The target is a nuclear transport factor 2 family protein from Prosthecobacter sp., possibly just one domain of it.

Target sequence: MKTTPPQVLSDYFAAVNDGRTDDAAACFSADALVHDESHDHQGREVIRAWMEETTLKYHPKVVVTQIQDVGRAFAATGMVSGTFPGSPLQFDYTFTVSGEEISHLSIR

Starting nanobody (VHH), numbered sequentially along the chain: EVQLVESGGGLVQAGGSLGLSCSASGLTLSDSFTGWYRQAPGKQREFVARITGGGFKSYADTVKGRFTISRDNAKNTVYLQMNSLKPEDTAVYYCSSRTKSDERYWGQGTLVTVSS

Co-folded model of the target and the binder:
């Protein structure tokens, strides 16, 4: 059918699952924005710190159940397990990708 | 002064193989996020392959199984082995490296022409 999702999205999830925070952060553009529920993390360095903190606190593992091209973005659904209450939980990811770098990520 | 120099481009018949190299000076490739990109005439530059500082490798779907990226840290050089080449692989291939301090450098490019 249509477009294959950019490799950077697969790289991002693999790096998160392996605890490779520097590699996960490298998937983002320098000025990228991550919006996670009620918080914004602006810039690759801030995003790296946020991911490092989240990894240490929750030890998350993501099983991606689908990724779909939705026009101007890619929507992914993941079952996330970790040391947080109610694990595992489903999260919906929306990625904007430019030049094989993530410029925006919304996690809901 | 940071320099990335690509070499190994040329003319090759479809089904053939070609190896590219990217030599770096002024930066250490094992500390950076290094990759290969290509641009065909009239098209946007597209991702081909990348290797992280830790050695993890990624490929565009269009080249998986045919292209292999590798790094020789002693020579500060990243390679792209291209097998089973197709006319669609014809492009200028660029080496690019992004340091942990978010500085990105590009080589001059090396032309690969795959004849049918």
């Amino acid at each position: 059918m249509k477009t294959t999702p950019p490799q950077v999205l697969s790289d991002y999830f693999a790096a998160v699952n392996d605890g490779r925070t520097d590699d996960a952060a490298a998937c983002f553009s320098a000025d990228a924005l991550v919006h996670d529920e009620s918080h914004d993390h602006q810039g690759r360095e801030v995003i790296r710190a946020w991911m490092e903190e989240t990894t240490l606190k929750y030890h998350p593992k993501v099983v991606v159940t689908q990724i779909q091209d939705v026009g101007r973005a890619f929507a992914a659904t993941g079952m996330v397990s970790g040391t947080f209450p109610g694990s595992p939980l489903q999260f919906d990811y929306t990625f904007t990708v430019s030049g094989e770098e993530i410029s925006h990520l919304s996690i809901r | 002064e940071v320099q990335l120099v690509e070499s190994g481009g040329g003319l090759v018949q479809a089904g053939g193989s070609l190896g590219l190299s990217c030599s770096a000076s002024g930066l250490t490739l094992s500390d950076s996020f290094t990759g290969w990109y290509r641009q065909a005439p009239g098209k946007q530059r597209e991702f081909v392959a990348r290797i992280t500082g830790g050695g993890f490798k990624s490929y565009a779907d269009t080249v998986k199984g045919r292209f292999t990226i590798s790094r020789d840290n002693a020579k500060n050089t990243v390679y792209l082995q291209m097998n089973s080449l197709k006319p669609e692989d014809t492009a200028v291939y660029y080496c690019s490296s992004r340091t942990k301090s978010d500085e990105r450098y590009w080589g001059q490019g090396t032309l690969v022409t795959v004849s049918s």

All structures and binding effects described here are computed predictions, and none has been measured in an experiment.

Problem: What happens when the starting nanobody takes Thr52Lys + Arg98Pro, in CDR2 and CDR3 respectively?

Solution: The pair ranks lower than the start, which remains the running best. Neither design can be placed reliably on the target, so there are no contacts to compare. Lysine adds a charge, while proline removes one and constrains the backbone, but their effects cannot be separated.

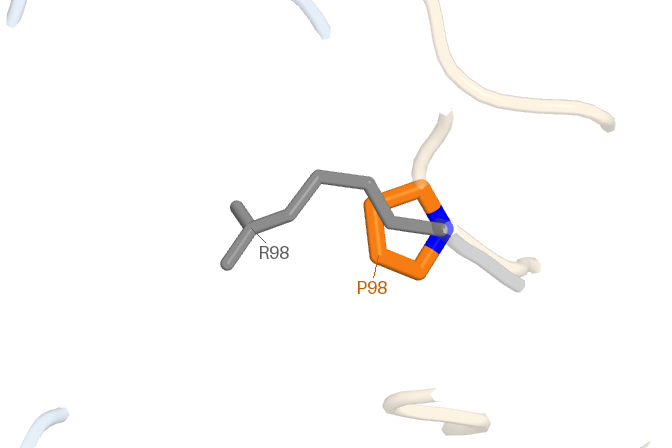
Arg98Pro with the old binder laid onto the new pose, where gray marks the old side chain, orange the new and blue any target residues, though none is near enough to draw here. Throughout, dashed lines are the polar contacts of just the one model drawn; a bond that most other predictions lack is treated as absent in the text.

Problem: How does Thr52Gly in CDR2 compare with the running best?

Solution: It underperforms in silico and is dropped. Glycine gives up threonine's hydroxyl and methyl groups and loosens the backbone. With the binding position still uncertain, contacts cannot tell us whether either change matters.

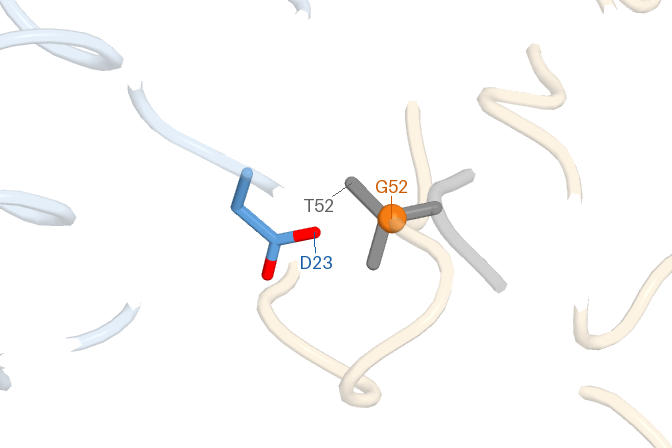
Thr52Gly, shown with the target's Asp23.

Problem: What does Arg104Gly do in CDR3?

Solution: This variant is expected to be a weaker binder, so the start stays. The swap removes a long, positively charged side chain, but neither version settles on the target clearly enough to reveal a lost partner.

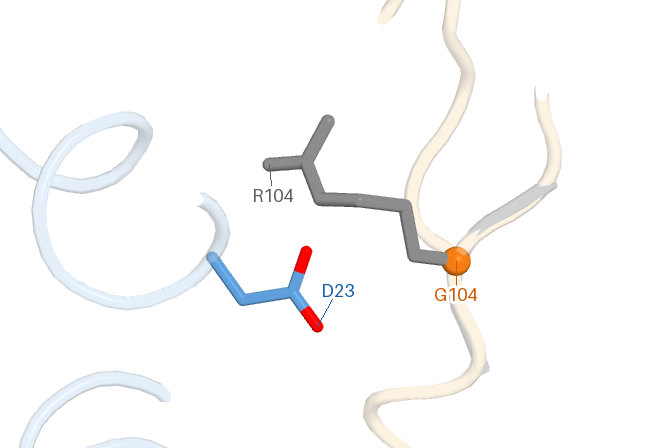
Arg104Gly and the target's Asp23, with the old binder laid onto the new pose.

Problem: How does the nanobody respond to Arg98Trp, a large aromatic in CDR3?

Solution: It ranks lower, and Arg98 is kept. Tryptophan offers a broad surface for packing but lacks arginine's charge and flexibility. No dependable complex emerges to show which difference counts.

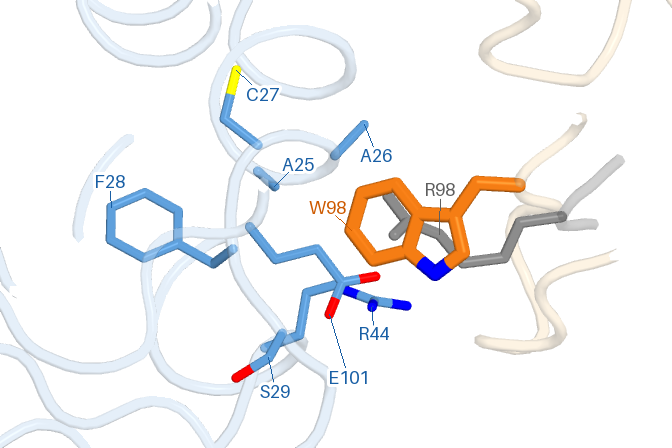
Arg98Trp beside the target's Ala25 to Ser29, Arg44 and Glu101.

Problem: What comes of Phe33Glu in CDR1?

Solution: The swap underperforms the running best in silico and is discarded. A hydrophobic ring becomes a carboxylate, which is generally costly to bury. That is only a possible explanation, since the docking remains unresolved.

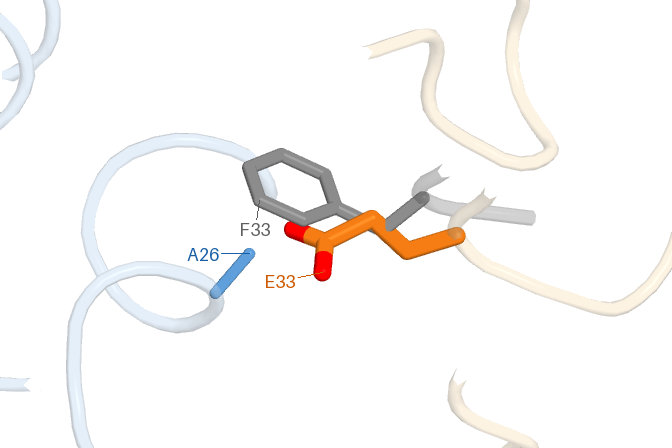
Phe33Glu, shown with the target's Ala26.

Problem: What is the effect of Phe56Gly in CDR2?

Solution: A weaker binder is expected, and the start remains the running best. Losing the whole ring could cost packing surface or change the loop's shape. Without a trustworthy placement, the cause stays open.

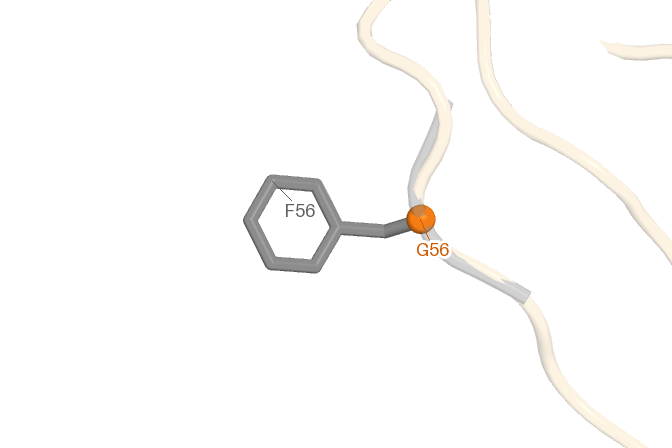
Phe56Gly with the old binder laid onto the new pose and no target residue close enough to draw.

Problem: How does Tyr59Pro + Arg98Lys fare, with one swap in CDR2 and one in CDR3?

Solution: The combination ranks lower and is set aside. Lysine preserves the positive charge at position 98, while proline removes a ring and a backbone hydrogen-bond donor at 59. The binding mode is still unclear, and neither swap can be singled out.

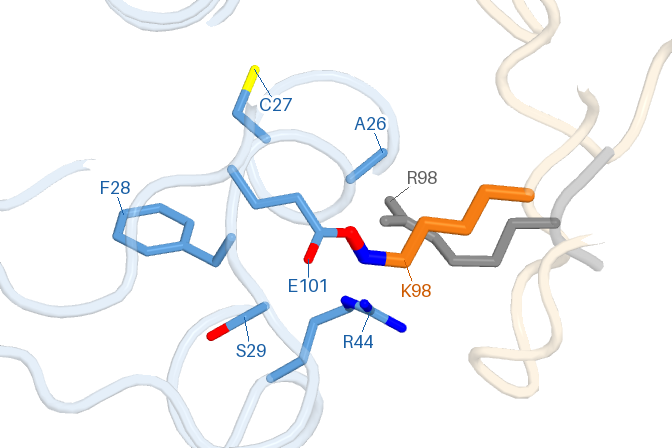
Arg98Lys beside the target's Ala26 to Ser29, Arg44 and Glu101.

Problem: What follows from Gly54Ser + Arg104Lys, in CDR2 and CDR3 respectively?

Solution: This design ranks far higher and becomes the running best, carrying both swaps forward. The nanobody now has a credible position on the target. Its Ser54 hydrogen-bonds to Asp23 in a target helix, and its Lys104 forms a salt bridge with Glu101 in a target strand.

Both pairings make chemical sense. Serine supplies a hydroxyl that glycine lacks, and lysine's amine complements a carboxylate. Arginine is positive too, however, so charge alone cannot explain the result. This round does not tell us how to divide the credit.

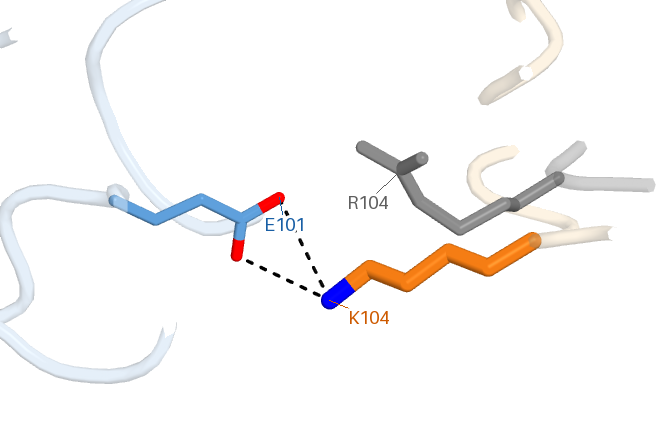
Arg104Lys, shown with the target's Glu101.

Problem: On this new background, what does Phe33Leu do in CDR1?

Solution: It outperforms the running best in silico and takes its place. The binder's Phe33 rests against Ala26 in a target helix, whereas Leu33 only grazes it. Less contact does not readily explain a gain. A smaller hydrophobic side chain may sit more comfortably here, but that is an inference.

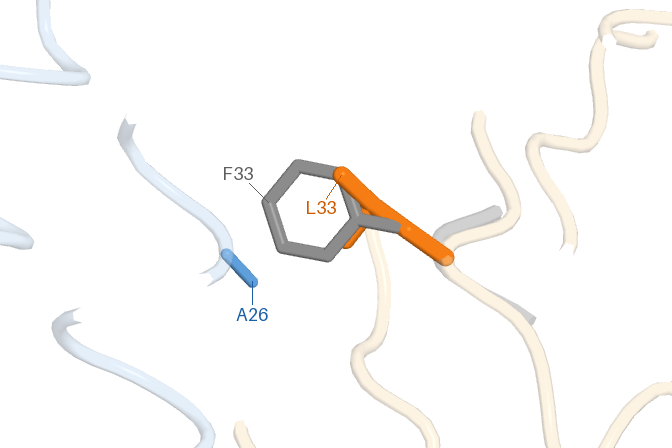
Phe33Leu next to the target's Ala26.

Problem: How does Arg50Lys, which keeps a positive charge in CDR2, compare?

Solution: It ranks about level with the running best, so Arg50 stays. The binder's arginine forms salt bridges with the target's Asp11, in a helix, and Glu100, in a loop. Lysine holds on to Asp11 alone. Arginine's broad tip can span neighbouring acids more easily, yet the tie suggests that a positive charge paired with Asp11 is enough.

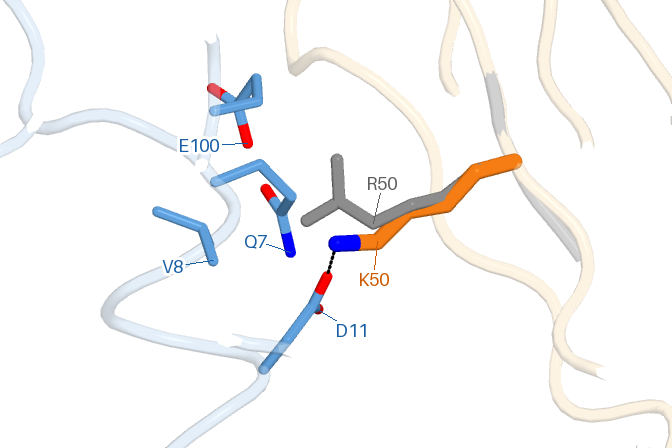
Arg50Lys among the target's Gln7, Val8, Asp11 and Glu100.

Problem: What happens with Arg50Asn + Lys104Glu, which alters charges in CDR2 and CDR3?

Solution: The variant is expected to be a much weaker binder and is not kept. In the running best, Arg50 pairs with the target's Asp11 and Glu100, and Lys104 with its Glu101. After the swaps, the nanobody has no reliable placement. Asparagine is short and neutral, and glutamate would face another acid, so either could plausibly be responsible.

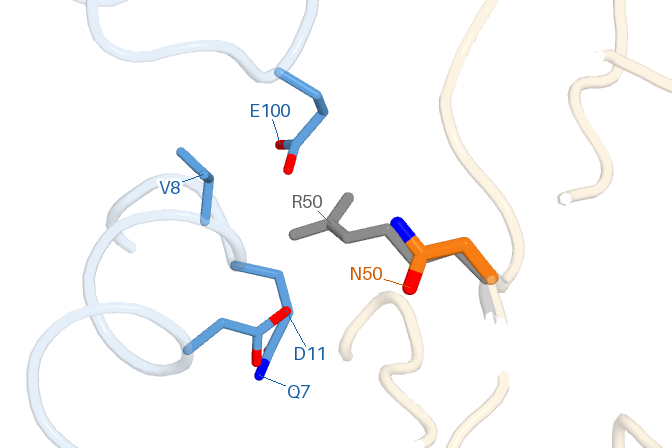
Arg50Asn near the target's Gln7, Val8, Asp11 and Glu100, with the variant laid onto the earlier design's pose.

Problem: What is the result of Thr52Ser + Phe56Gly, both in CDR2?

Solution: The pair underperforms badly in silico, leaving the running best unchanged. The binder's Thr52 both hydrogen-bonds to the target's Asp23 and nestles against it, while Phe56 lies against Arg20 in a target loop. The variant loses its well-defined docking.

Serine keeps the hydroxyl but sheds a methyl, and glycine sheds the entire ring. Lost packing is a reasonable guess. Phe56Gly also ranked lower alone in the starting design, though that does not clear Thr52Ser.

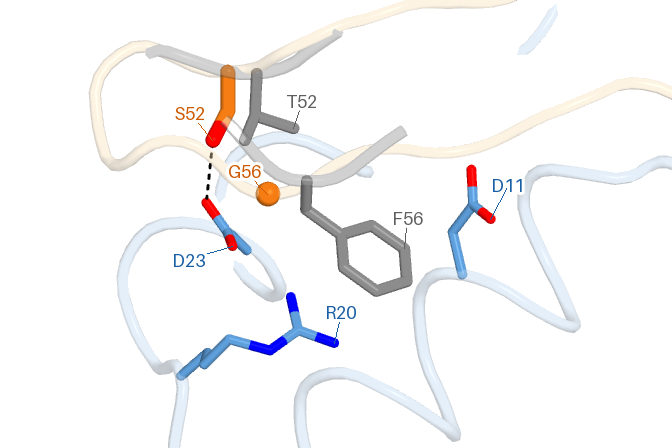
Thr52Ser + Phe56Gly with the target's Asp11, Arg20 and Asp23.

Problem: What does Glu103Asp, a shorter acid in CDR3, do?

Solution: The ranking is essentially unchanged, and Glu103 is retained. Neither side chain makes a lasting contact with the target. Trimming one carbon while preserving the charge seems to matter little at a position with no partner.

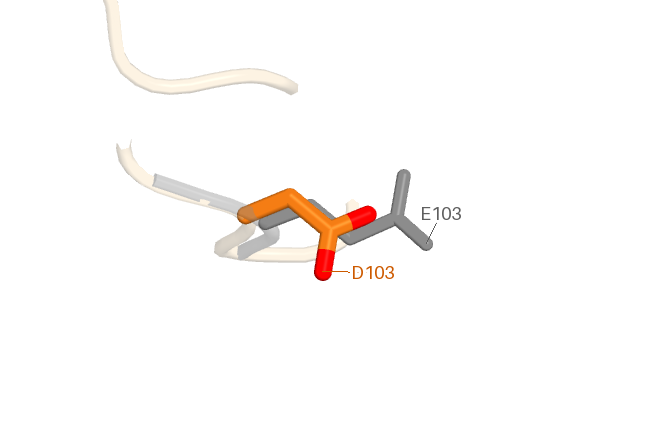
Glu103Asp, with no target residue close enough to draw.

Problem: How does the design take Tyr59Val in CDR2?

Solution: It performs about the same in silico, and the swap is not adopted. Tyrosine and valine each merely brush Gln7 in a target helix, so the ring appears to contribute little. The binder's neighbouring Ser58 gains a hydrogen bond to Gln7, a reminder that an added contact need not lift a design.

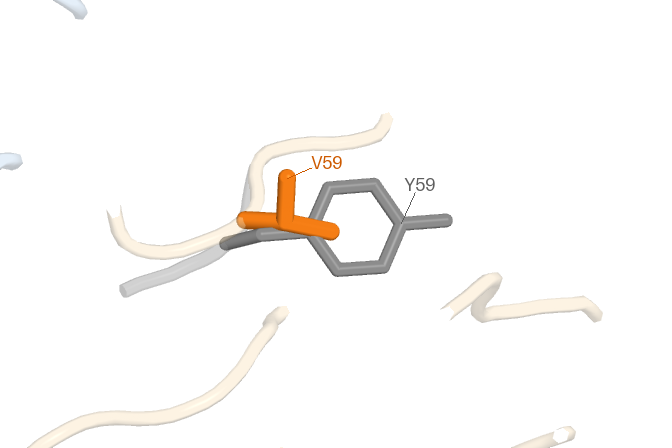
Tyr59Val, with no target residue near enough to be shown.

Problem: What comes of Phe56Lys, trading the CDR2 ring for a charged chain?

Solution: It ranks far lower, so Phe56 stays. Lysine still lies along the target's Arg20, as phenylalanine does, but it brings a positive charge close to the arginine's own. An aromatic ring can rest against arginine without that repulsion. Together with the glycine variants, this suggests that position 56 is best served by a sizeable side chain without positive charge.

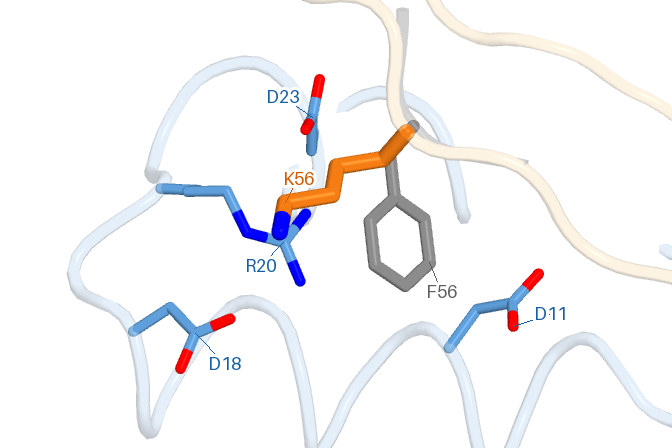
Phe56Lys with the target's Asp11, Asp18, Arg20 and Asp23.

Problem: What is the effect of Thr52Ile + Lys104Arg, in CDR2 and CDR3?

Solution: A much weaker binder is expected, and both swaps are dropped. The running best uses Thr52 for a hydrogen bond and close packing with the target's Asp23, and Lys104 for the salt bridge to its Glu101. The variant cannot be positioned with confidence. Isoleucine is branched like threonine but has no hydroxyl to offer an acid, while arginine keeps the charge in a bulkier form. This result alone cannot separate them.

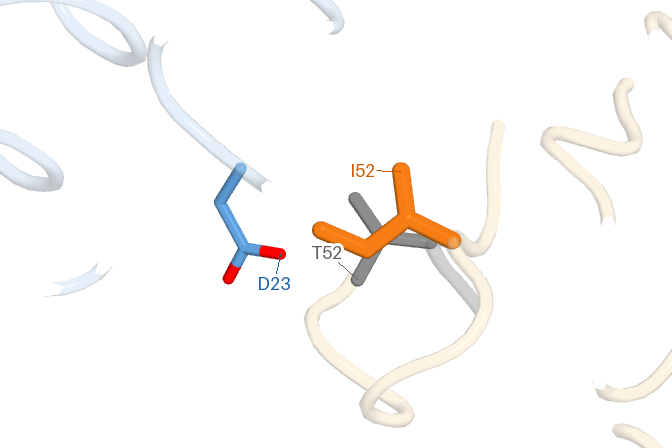
Thr52Ile, shown with the target's Asp23.

Problem: What does Lys104Arg do by itself?

Solution: It underperforms in silico by a wide margin, and Lys104 remains. Arginine still forms the salt bridge with the target's Glu101, so the contacts do not explain the drop. Lysine's smaller tip may simply fit better.

Because this swap restores the starting residue, it suggests that Arg104Lys contributed to the earlier jump, while leaving the share of Gly54Ser unknown. The docking also survives here, hinting that Thr52Ile did additional harm in the previous round.

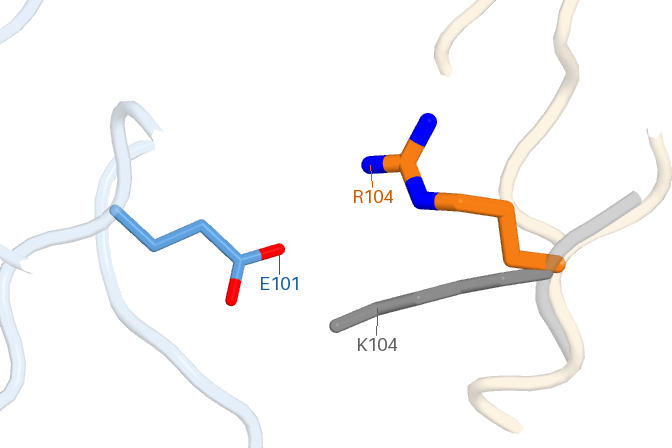
Lys104Arg next to the target's Glu101.

Problem: How does Arg50Gln, a neutral polar side chain in CDR2, compare?

Solution: The variant ranks far lower and is discarded. Arg50's salt bridges to the target's Asp11 and Glu100 give way to a complex with no dependable arrangement. Glutamine can donate hydrogen bonds but cannot balance an acid's charge. Since lysine is tolerated here and the asparagine-containing variant also fares poorly, positive charge looks like the key property.

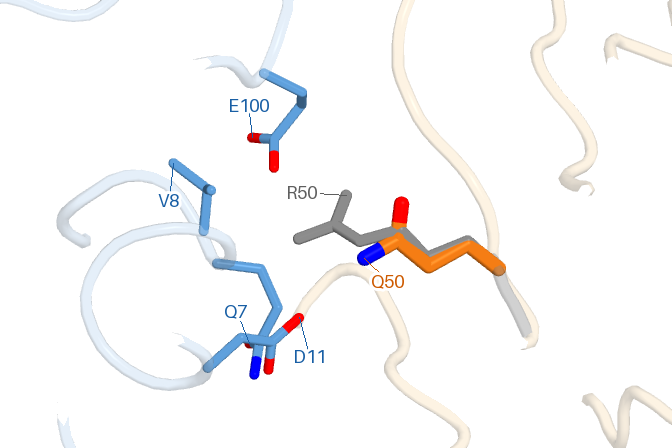
Arg50Gln near the target's Gln7, Val8, Asp11 and Glu100, with the variant laid onto the earlier design's pose.

The best design overall carries Phe33Leu + Gly54Ser + Arg104Lys. It ranks far higher than the start, and its predicted interface is moderately confident.

Final sequence: EVQLVESGGGLVQAGGSLGLSCSASGLTLSDSLTGWYRQAPGKQREFVARITGSGFKSYADTVKGRFTISRDNAKNTVYLQMNSLKPEDTAVYYCSSRTKSDEKYWGQGTLVTVSS

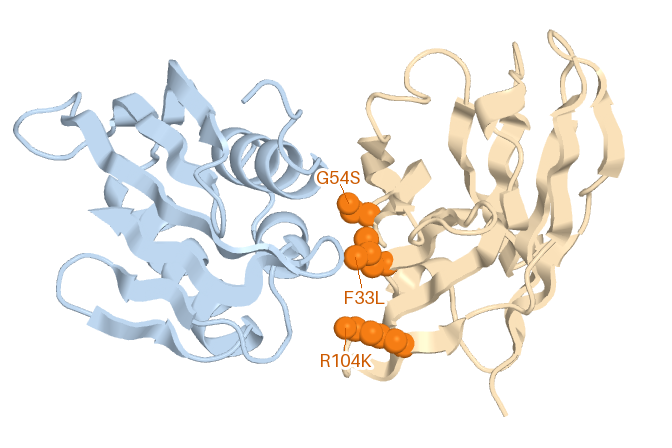
The whole final complex, with the target in pale blue, the binder in pale orange and the side chains that differ from the start as orange spheres.

Against this target, the predictions favor positive side chains facing the acidic residues. Binder position 50 takes arginine or lysine opposite the target's Asp11, with arginine also reaching Glu100. Position 104 is more selective, strongly preferring lysine to arginine opposite the target's Glu101.

Around the target's Asp23, the favored design presents small hydroxyl side chains, Thr52 and Ser54, although neither hydrogen bond is tested alone in the docked design. The predictions also favor phenylalanine at binder position 56, against the target's Arg20, and leucine over phenylalanine at 33, near its Ala26.

Other contacts support the modelled interface, with less evidence about alternatives. In the binder's framework, Phe47 lies against the target's Gln7 and Glu100, and Asp61 hydrogen-bonds to its Thr4. The binder's Ser58 touches Gln7 and hydrogen-bonds to Asp11. In CDR3, Arg98 bonds to the target's Ala26 backbone and pairs with Glu101, while Asp102 rests on Ala30 and pairs with Arg44. Each also sits near a like charge on the target, Arg98 by Arg44 and Asp102 by Glu101.

The predictions argue against a neutral residue at binder position 50, lysine or glycine at 56, and arginine at 104. Removing the hydroxyl at 52 or putting an acid at 104 also looks risky, though the evidence is less direct. Positions 59 and 103 appear more forgiving, accepting valine and aspartate respectively with little predicted change.